A nanobody against a putative restriction endonuclease domain-containing protein

The starting design is a 121-residue nanobody (VHH) that meets its target, a putative restriction endonuclease domain-containing protein, through all three CDR loops.

Starting design: QVQLQESGGGLEQPGGSLRLSCATSGVLSDIKRIGWYRQAPGKQRELVATFILPEIPFYADFVEGRFTISRDNAKNTVYLQMNGLRPEDTAVYYCHAYAKREGSEGPTNYWGQGTQVTVSS

Target: MTTQTKAPPHSSSALELPLRRFTVAEYHAMAEAGILTEDDRVELLDGVIVNMAPIGSRHLGCVNAYVRAFTEAVGRRAIVQVQSPIRLDDGTEPQPDLVLLQERADFYASGHAGPQDVLLVIEVADSSVDYDRDEKLPRCRDTGRYRDAGWAFIP

Modelled complex:
């Protein structure tokens, strides 16, 4: 009687290596130790520290237009957070372009917003925006991606 | 047990209209958002329209005034009136709520099963 176990599938391509995944706590410890700085422009996604793309003036103009639109829409009933961290779980702390947060008296000074605080996440996709036309605002609203906290970073 | 049930999808011609309905069952408290998302084949699910807090209507820019979100609180029902339909509106439309269930610690996401909207070209 032969017992033949299934050969394992090819477990990796030559291009993949096992990754050490970091927690949000470890990520903050790196920042506190000066290993990561604001100039590094990184975020933590599923335990992996990833570079964020540089922010160009057209992208920033679109973010500013969304900030005005949402601030007018929600008023004092929510906080509009711009390009700043939210903590989604122990391994994921992204910096979305814009987040609507539940009102909180300390404006989250005592800690980053978590999933239960997030009302809406807006990410501005890279696009051509012609703000030199006769319009006073960029046409960036066509580029917005609207997500809840559970969807913000699903691949 | 909270459930969201969509209805009103179907096949339509360009320029036509459909009205989607989403009935909620179960007890939702502290509704933060309630509205509609859509997903075309091979694409990511995207926001169409939602109430925030939960009386402020918000629309994705691609809606361009063609759709109107409304609700009947007495019936726990949210509607999406879709006018001026285009082939690119073809997708599964999902009712979505971000809300707290009575007795729970905090809000979570609730999704319906989806209703198909098809706009022929």
């Amino acid at each position: 009687m032969t017992t033949q176990t299934k050969a394992p599938p090819h477990s990796s391509s030559a291009l993949e290596l096992p990754l050490r995944r970091f927690t949000v706590a470890e990520y903050h410890a790196m920042a506190e130790a000066g290993i990561l700085t604001e100039d590094d422009r990184v975020e933590l996604l599923d335990g992996v520290i990833v570079n964020m793309a540089p922010i160009g003036s057209r992208h920033l103009g679109c973010v500013n237009a969304y900030v005005r639109a949402f601030t007018e829409a929600v008023g004092r009933r929510a906080i509009v957070q711009v390009q700043s961290p939210i903590r989604l779980d122990d391994g994921t702390e992204p910096q979305p372009d814009l987040v609507l947060l539940q009102e909180r008296a300390d404006f989250y000074a005592s800690g980053h917003a978590g999933p239960q605080d997030v009302l809406l996440v807006i990410e501005v996709a890279d696009s051509s925006v012609d703000y030199d036309r006769d319009e006073k605002l960029p046409r960036c609203r066509d580029t917005g991606r609207y997500r809840d906290a559970g969807w913000a970073f699903i691949p | 047990q909270v459930q969201l049930q969509e209805s009103g999808g179907g096949l339509e011609q360009p320029g036509g209209s459909l009205r989607l309905s989403c009935a909620t069952s179960g007890v939702l408290s502290d509704i933060k958002r309630i509205g509609w998302y859509r997903q075309a084949p091979g694409k990511q699910r995207e926001l169409v329209a939602t109430f925030i807090l939960p009386e402020i209507p918000f629309y994705a820019d691609f809606v361009e005034g063609r759709f109107t979100i409304s609700r009947d609180n007495a019936k726990n029902t949210v509607y999406l009136q879709m006018n001026g339909l285009r082939p690119e509106d073809t997708a599964v439309y999902y009712c979505h709520a971000y809300a707290k269930r009575e007795g729970s610690e905090g809000p979570t996401n609730y999704w319906g099963q989806g209703t198909q909207v098809t706009v022929s070209s």

Residues are numbered sequentially along each chain, not by an antibody scheme. In CDR1, Lys32 hydrogen-bonds to target Gln102, and Arg33 to the backbone of target Leu119. In CDR2, Ile52, Leu53, Ile56 and Phe58 cover a largely hydrophobic patch of the target (Phe70, Ala73, Val74, Leu100, Leu119), and Glu55 forms a salt bridge with target Arg77. In CDR3, Tyr98 hydrogen-bonds to the backbone of target Pro115.

All structures and effects described here are computational predictions, not measurements. Each trial makes substitutions in the current lead, which at first is the starting design.

Trial 1 is Y98F+P107L, both in CDR3. Tyr98 bonds to the target's Pro115 backbone, and Pro107 grazes target Gln116. Predicted recognition of the target is far poorer, and the variant has no reliable pose. Phenylalanine lacks tyrosine's hydroxyl, so a lost hydrogen bond is a plausible cause, though replacing the rigid proline may also matter.

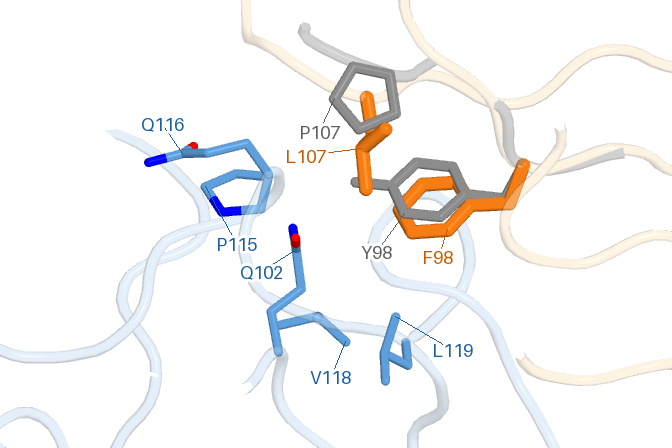
Y98F+P107L overlaid on the earlier pose near target Pro115 and Gln116, with old side chains gray, new ones orange and target residues blue. Here and below, any dashes link polar atoms that lie close in one sampled model; the discussion ignores those that don't recur across predictions.

Trial 2, F58M+Y98S, replaces the ring resting on target Phe70 and the tyrosine bonded to target Pro115. The variant is predicted to bind far less favorably than the current lead, with no dependable placement. Serine has a hydroxyl but is probably too short to deliver it, and flexible methionine may pack less well than a ring.

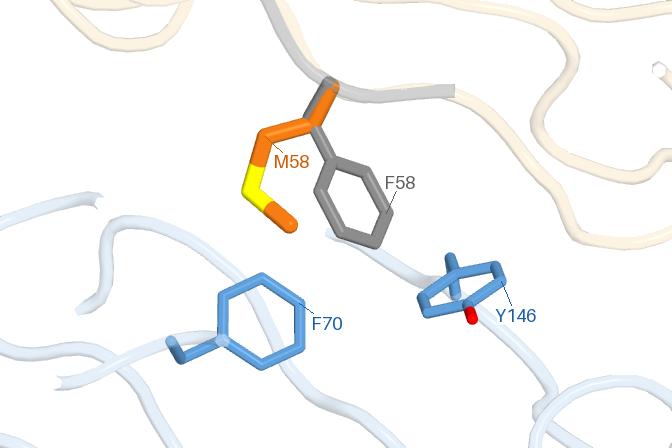
F58M overlaid on the earlier pose, with target Phe70 and Tyr146.

Trial 3, E55D+F58L, alters the CDR2 residues that meet target Arg77 and Phe70. The pair produces tighter predicted binding and becomes the current lead. Asp55 keeps the salt bridge and Leu58 still lies against Phe70. The pose shifts, letting binder Lys32 bond to the backbone of target Gln116 and binder Pro107 pack against that residue. Shorter side chains of similar chemistry may let the nanobody seat better, but neither can be credited alone.

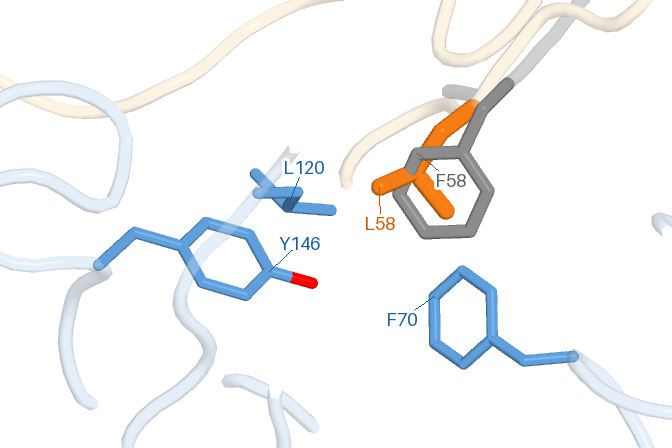
F58L beside target Phe70, Leu120 and Tyr146.

Trial 4 is R33K+N109S. In the current lead, Arg33 bonds to the backbone of target Leu119 and Ala149 and leans on Leu120, while CDR3's Asn109 touches target Trp151. Given these substitutions, the binder is expected to bind much worse, and no convincing pose emerges. Lysine keeps the charge, so arginine's broad, hydrogen-bonding guanidinium group may be what counts, although N109S could contribute.

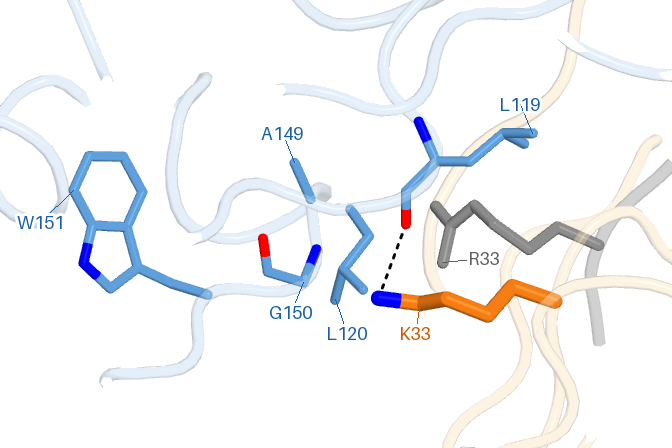
R33K with target Leu119, Leu120 and Ala149.

Trial 5 is D55S+Y98F. Asp55 pairs with target Arg77, and Tyr98 bonds to target Pro115 while resting on Trp151. Against the current lead, the variant ranks far lower for predicted binding and cannot be placed with confidence. Removing a carboxylate and a hydroxyl together probably costs polar anchors in both CDR2 and CDR3.

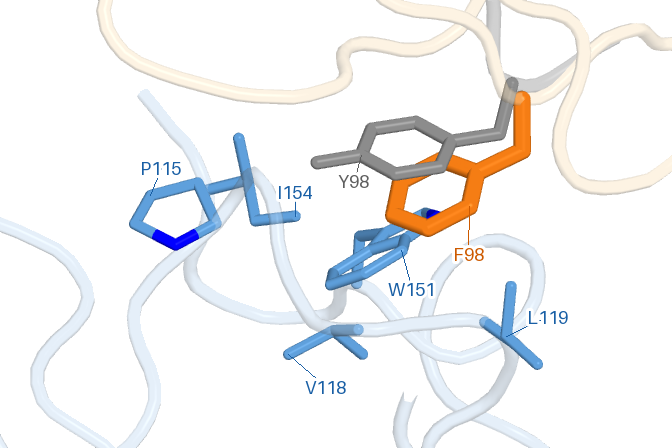
Y98F overlaid on the earlier pose, with target Pro115 and Trp151.

Trial 6, S104E+T108F, changes CDR3 residues that have no lasting contact with the target. Predicted recognition is better, and the variant becomes the current lead. The pose shifts, but neither Glu104 nor Phe108 settles against the target, so the contacts do not explain the gain.

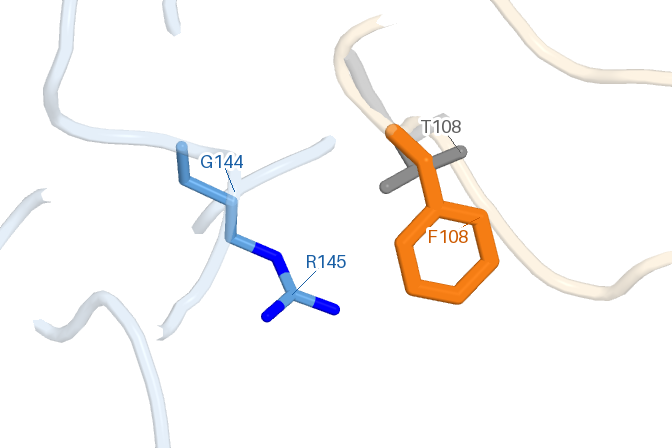
T108F near target Gly144 and Arg145, with the old binder overlaid on the new pose.

Trial 7 is S29L+I52V+L58F+G106L. Ser29 in CDR1 stays clear of the target, Ile52 touches target Phe70 and Leu100, Leu58 touches Phe70, and Gly106 in CDR3 bonds through its backbone to target Gln116. The variant is predicted to bind more favorably and takes over as the current lead.

In a shifted pose, the restored Phe58 spans target Tyr66 and Phe70 on a helix and Leu120 and Ile122 on a strand. Val52 sits on target Leu100 and Leu120. Binder Lys32 gains a bond to target Gln102, and both Lys32 and Arg33 pack against target Leu119. Leu29 makes no stable contact, and Leu106 only brushes Gln116. A smaller residue at 52 may make room for the ring at 58, but no substitution is isolated.

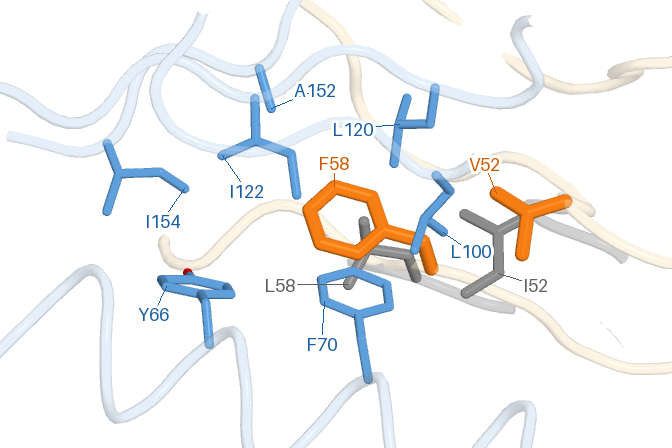
L58F and I52V among target Tyr66, Phe70, Leu100, Leu120 and Ile122.

Trial 8, D55W+H96R, replaces the partner of target Arg77 and a CDR3 histidine with no regular target contact. It produces much looser predicted binding and no trustworthy pose. Bulky, neutral tryptophan cannot form the salt bridge, which is a likely cause, and Arg96 may separately disturb the loop.

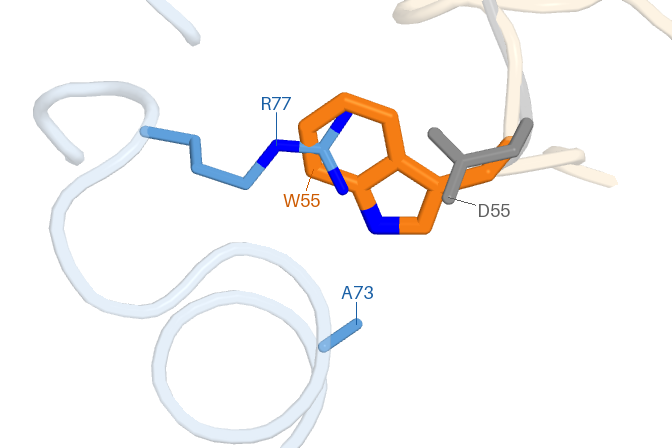
D55W overlaid on the earlier pose, with target Ala73 and Arg77.

Trial 9 is K32G+D55Y. Lys32 bonds to target Gln102 and the Gln116 backbone and lies along Leu119, while Asp55 pairs with target Arg77. With these substitutions the binder is expected to bind far worse, and its placement is unresolved. Glycine has no side chain to make lysine's contacts and tyrosine has no negative charge, so either could be responsible.

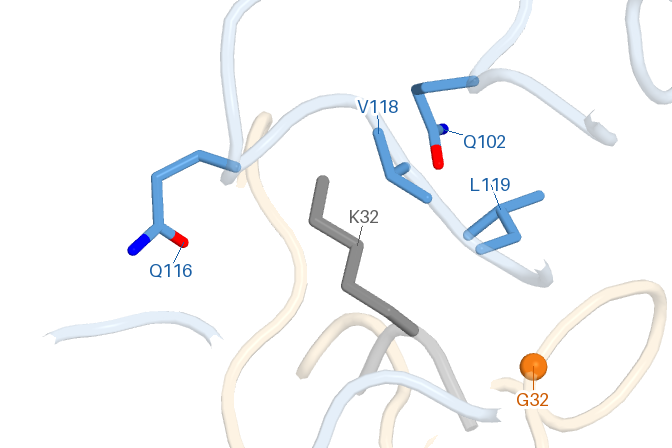
K32G with target Gln102, Gln116 and Leu119.

Trial 10 is V52M+D55Q. Val52 sits on target Leu100 and Leu120, and Asp55 holds the salt bridge. The variant ranks far below the current lead for predicted binding. Met52 keeps both leucine contacts, but Gln55 only skims target Arg77. Binder Leu53 trades target Val74 for Leu119, and binder Phe58 loses target Ile122. New contacts, including binder Arg33 to the backbone of target Ala149, apparently cannot offset the lost charge pair and altered packing.

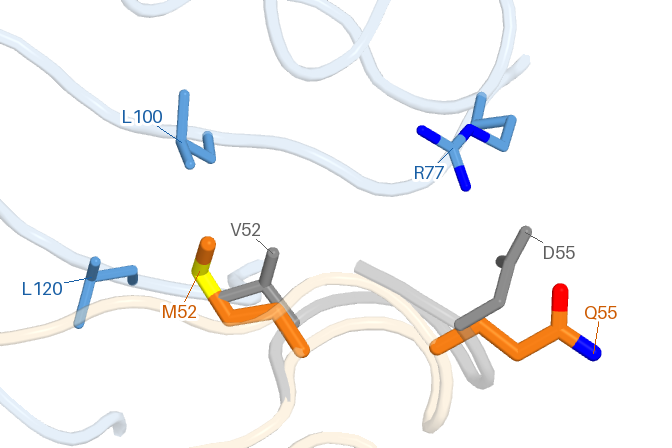
V52M+D55Q with target Arg77, Leu100 and Leu120.

Trial 11 is R33M+T50I. Arg33 bonds to the target's Leu119 backbone and packs against Leu119 and Leu120, while Thr50 in CDR2 lightly touches Leu120. Predicted recognition is much poorer, with no credible pose. Methionine can mimic arginine's greasy stem but not its hydrogen-bonding tip, which may be the problem. Ile50 might also crowd the site.

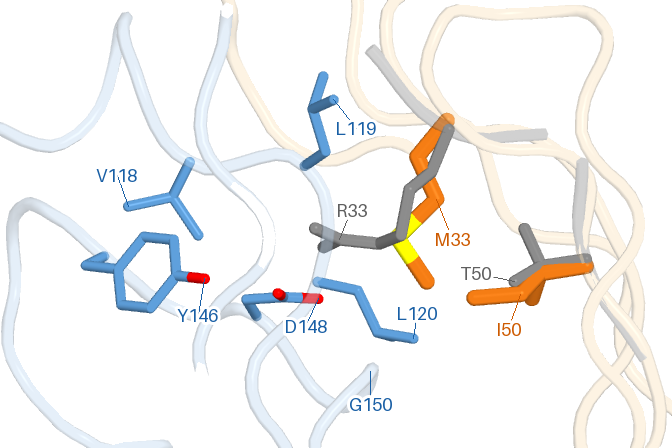
R33M+T50I overlaid on the earlier pose, with target Leu119 and Leu120.

Trial 12, V52P+Y98W, changes the valine on target Leu100 and Leu120 and the tyrosine bonded to target Pro115. In simulations of the complex, the variant is predicted to bind less favorably than the current lead. Pro52 keeps both leucines and adds target Leu119, but Trp98 gives up the hydrogen bond and lies against target Asp148. The pose shifts, and binder Lys32 loses its Gln102 bond and its packing on the target. The thinned polar network probably explains the decline.

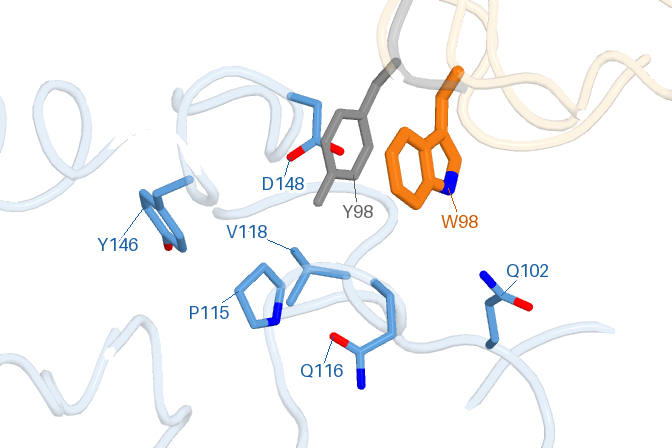
Y98W with target Pro115, Gln116 and Asp148.

Trial 13 is T50L+L53F, both in CDR2. Thr50 just reaches target Leu120, and Leu53 fits against target Val74 and Arg77. The pair produces far looser predicted binding, and the model finds no reliable pose. Both replacements are larger, so crowding is a reasonable guess.

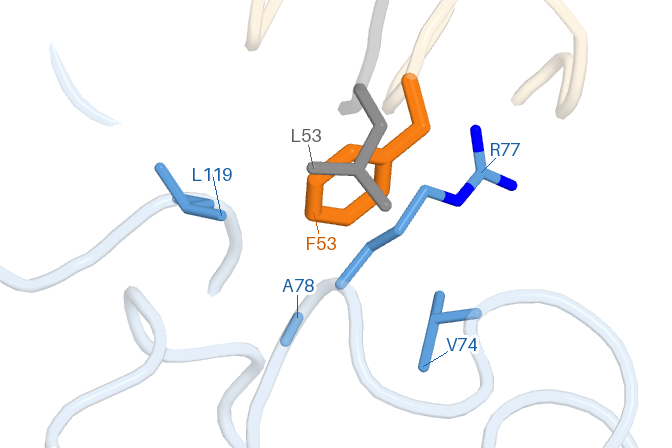
L53F with target Val74, Arg77 and Leu119.

Trial 14, D55Y+N109F, puts rings in place of the aspartate paired with target Arg77 and an asparagine that now grazes target Ala149. The binder is expected to bind much worse, and its position is uncertain. The missing salt bridge is again a suspect, though the bulk of Phe109 may add to the loss.

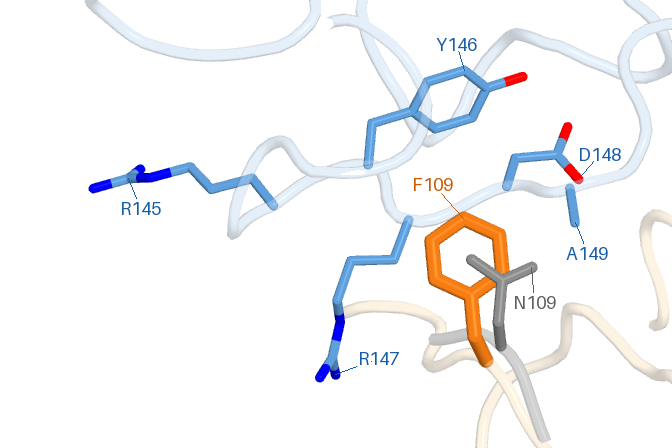
N109F overlaid on the earlier pose, with target Asp148 and Ala149.

Trial 15, R33V+D55Y, replaces the residues that hold the target's Leu119 backbone and Arg77. The variant ranks far lower for predicted binding and has no well-defined pose. Valine is short and nonpolar and tyrosine is uncharged, so both anchors are presumably gone.

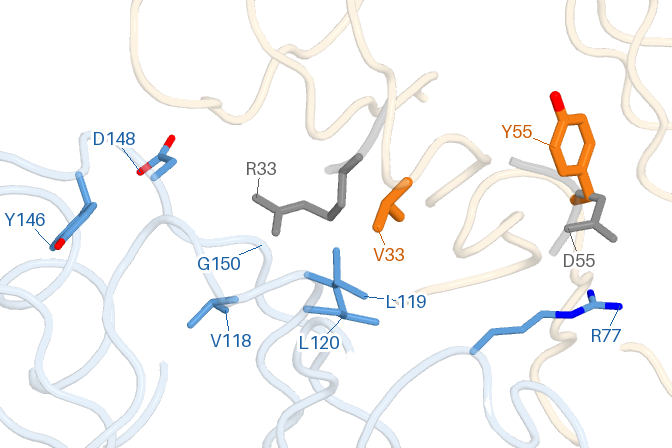
R33V+D55Y with target Arg77, Leu119 and Leu120.

Trial 16 is R33L+L53K+D55N+P107T. On the target, Arg33 engages Leu119 and Leu120, Leu53 meets Val74 and Arg77, Asp55 pairs with Arg77, and Pro107 rests on Gln116. Predicted recognition is far poorer, without a dependable pose. Leucine cannot make arginine's bond, and Lys53 would bring positive charge near Arg77 just as the neighboring acid disappears. Any of these changes could contribute.

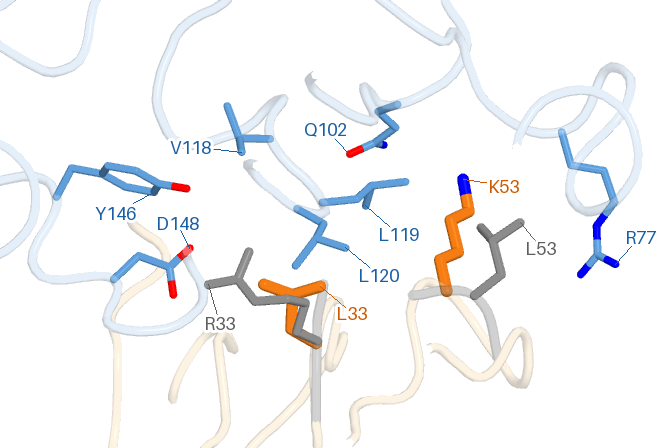
R33L and L53K overlaid on the earlier pose, with target Arg77, Leu119 and Leu120.

Trial 17, D55N+F108L, changes the partner of target Arg77 and a CDR3 residue with no persistent target contact. The variant is predicted to bind less favorably than the current lead. Neither new side chain holds a contact, and CDR2 repacks: Val52 trades target Leu100 for Leu119, Leu53 loses target Val74, Ile56 gains target Arg77, and Phe58 loses target Ile122. Asparagine is nearly aspartate's shape, which points to charge as the missing property, although F108L may act indirectly.

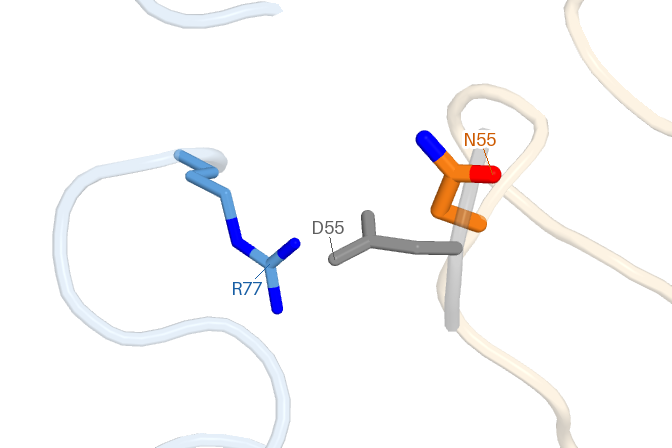
D55N beside target Arg77.

Trial 18 is F58L+Y98I. Phe58 covers target Tyr66, Phe70, Leu120 and Ile122, and Tyr98 bonds to target Pro115. The pair produces much looser predicted binding and no convincing pose. Leu58 was tolerated in an earlier lead, so suspicion falls more on Ile98, which cannot make tyrosine's bond, though leucine may also fill the patch less fully.

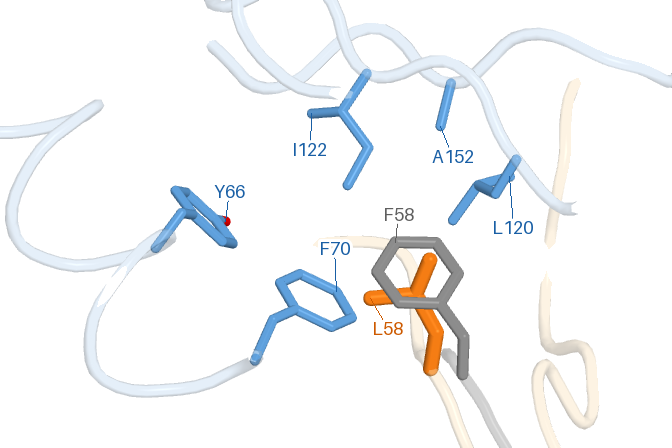
F58L with target Tyr66, Phe70, Leu120 and Ile122.

The best design overall comes from trial 7 and carries S29L+I52V+E55D+S104E+G106L+T108F, with position 58 back to phenylalanine. Its predicted binding is far better than the starting design's, and its interface is modelled with moderate confidence. The framework also takes part, with Tyr37 bonding to the backbone of target Gly150 and Trp111 resting on target Ala149.

Final design: QVQLQESGGGLEQPGGSLRLSCATSGVLLDIKRIGWYRQAPGKQRELVATFVLPDIPFYADFVEGRFTISRDNAKNTVYLQMNGLRPEDTAVYYCHAYAKREGEELPFNYWGQGTQVTVSS

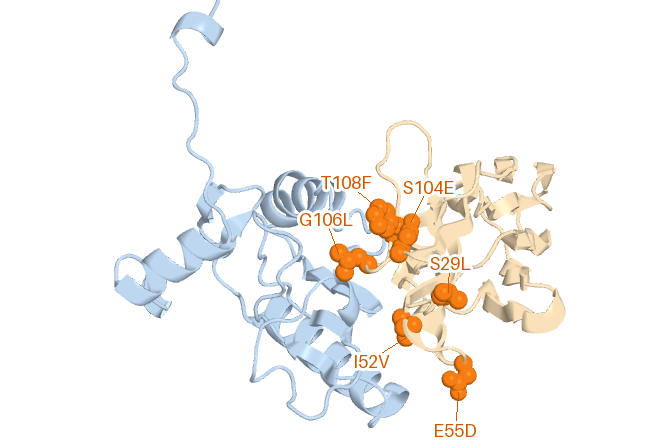
The whole final complex, with the target pale blue, the binder pale orange and side chains that differ from the start as orange spheres.

For this target, the predictions favor a hydrophobic CDR2 supported by specific polar anchors. Binder position 55 wants an acid facing target Arg77, position 33 an arginine for the Leu119 backbone, and position 98 a tyrosine for the Pro115 backbone. Lys32, reaching target Gln102 and Gln116, also appears worth keeping. Within CDR2, the favored arrangement is a compact valine at 52, aliphatic side chains at 53 and 56, and phenylalanine at 58 over the target's helix and strand. Positions 29, 104, 106 and 108 accept larger residues without a clear direct role.

The predictions disfavor neutral residues at 55 and even conservative replacements at 33 and 98. More tentatively, they disfavor added bulk at 50 and 53 and positive charge near target Arg77. Every trial combines substitutions, so the patterns that recur at 33, 55 and 98 are the firmest guide.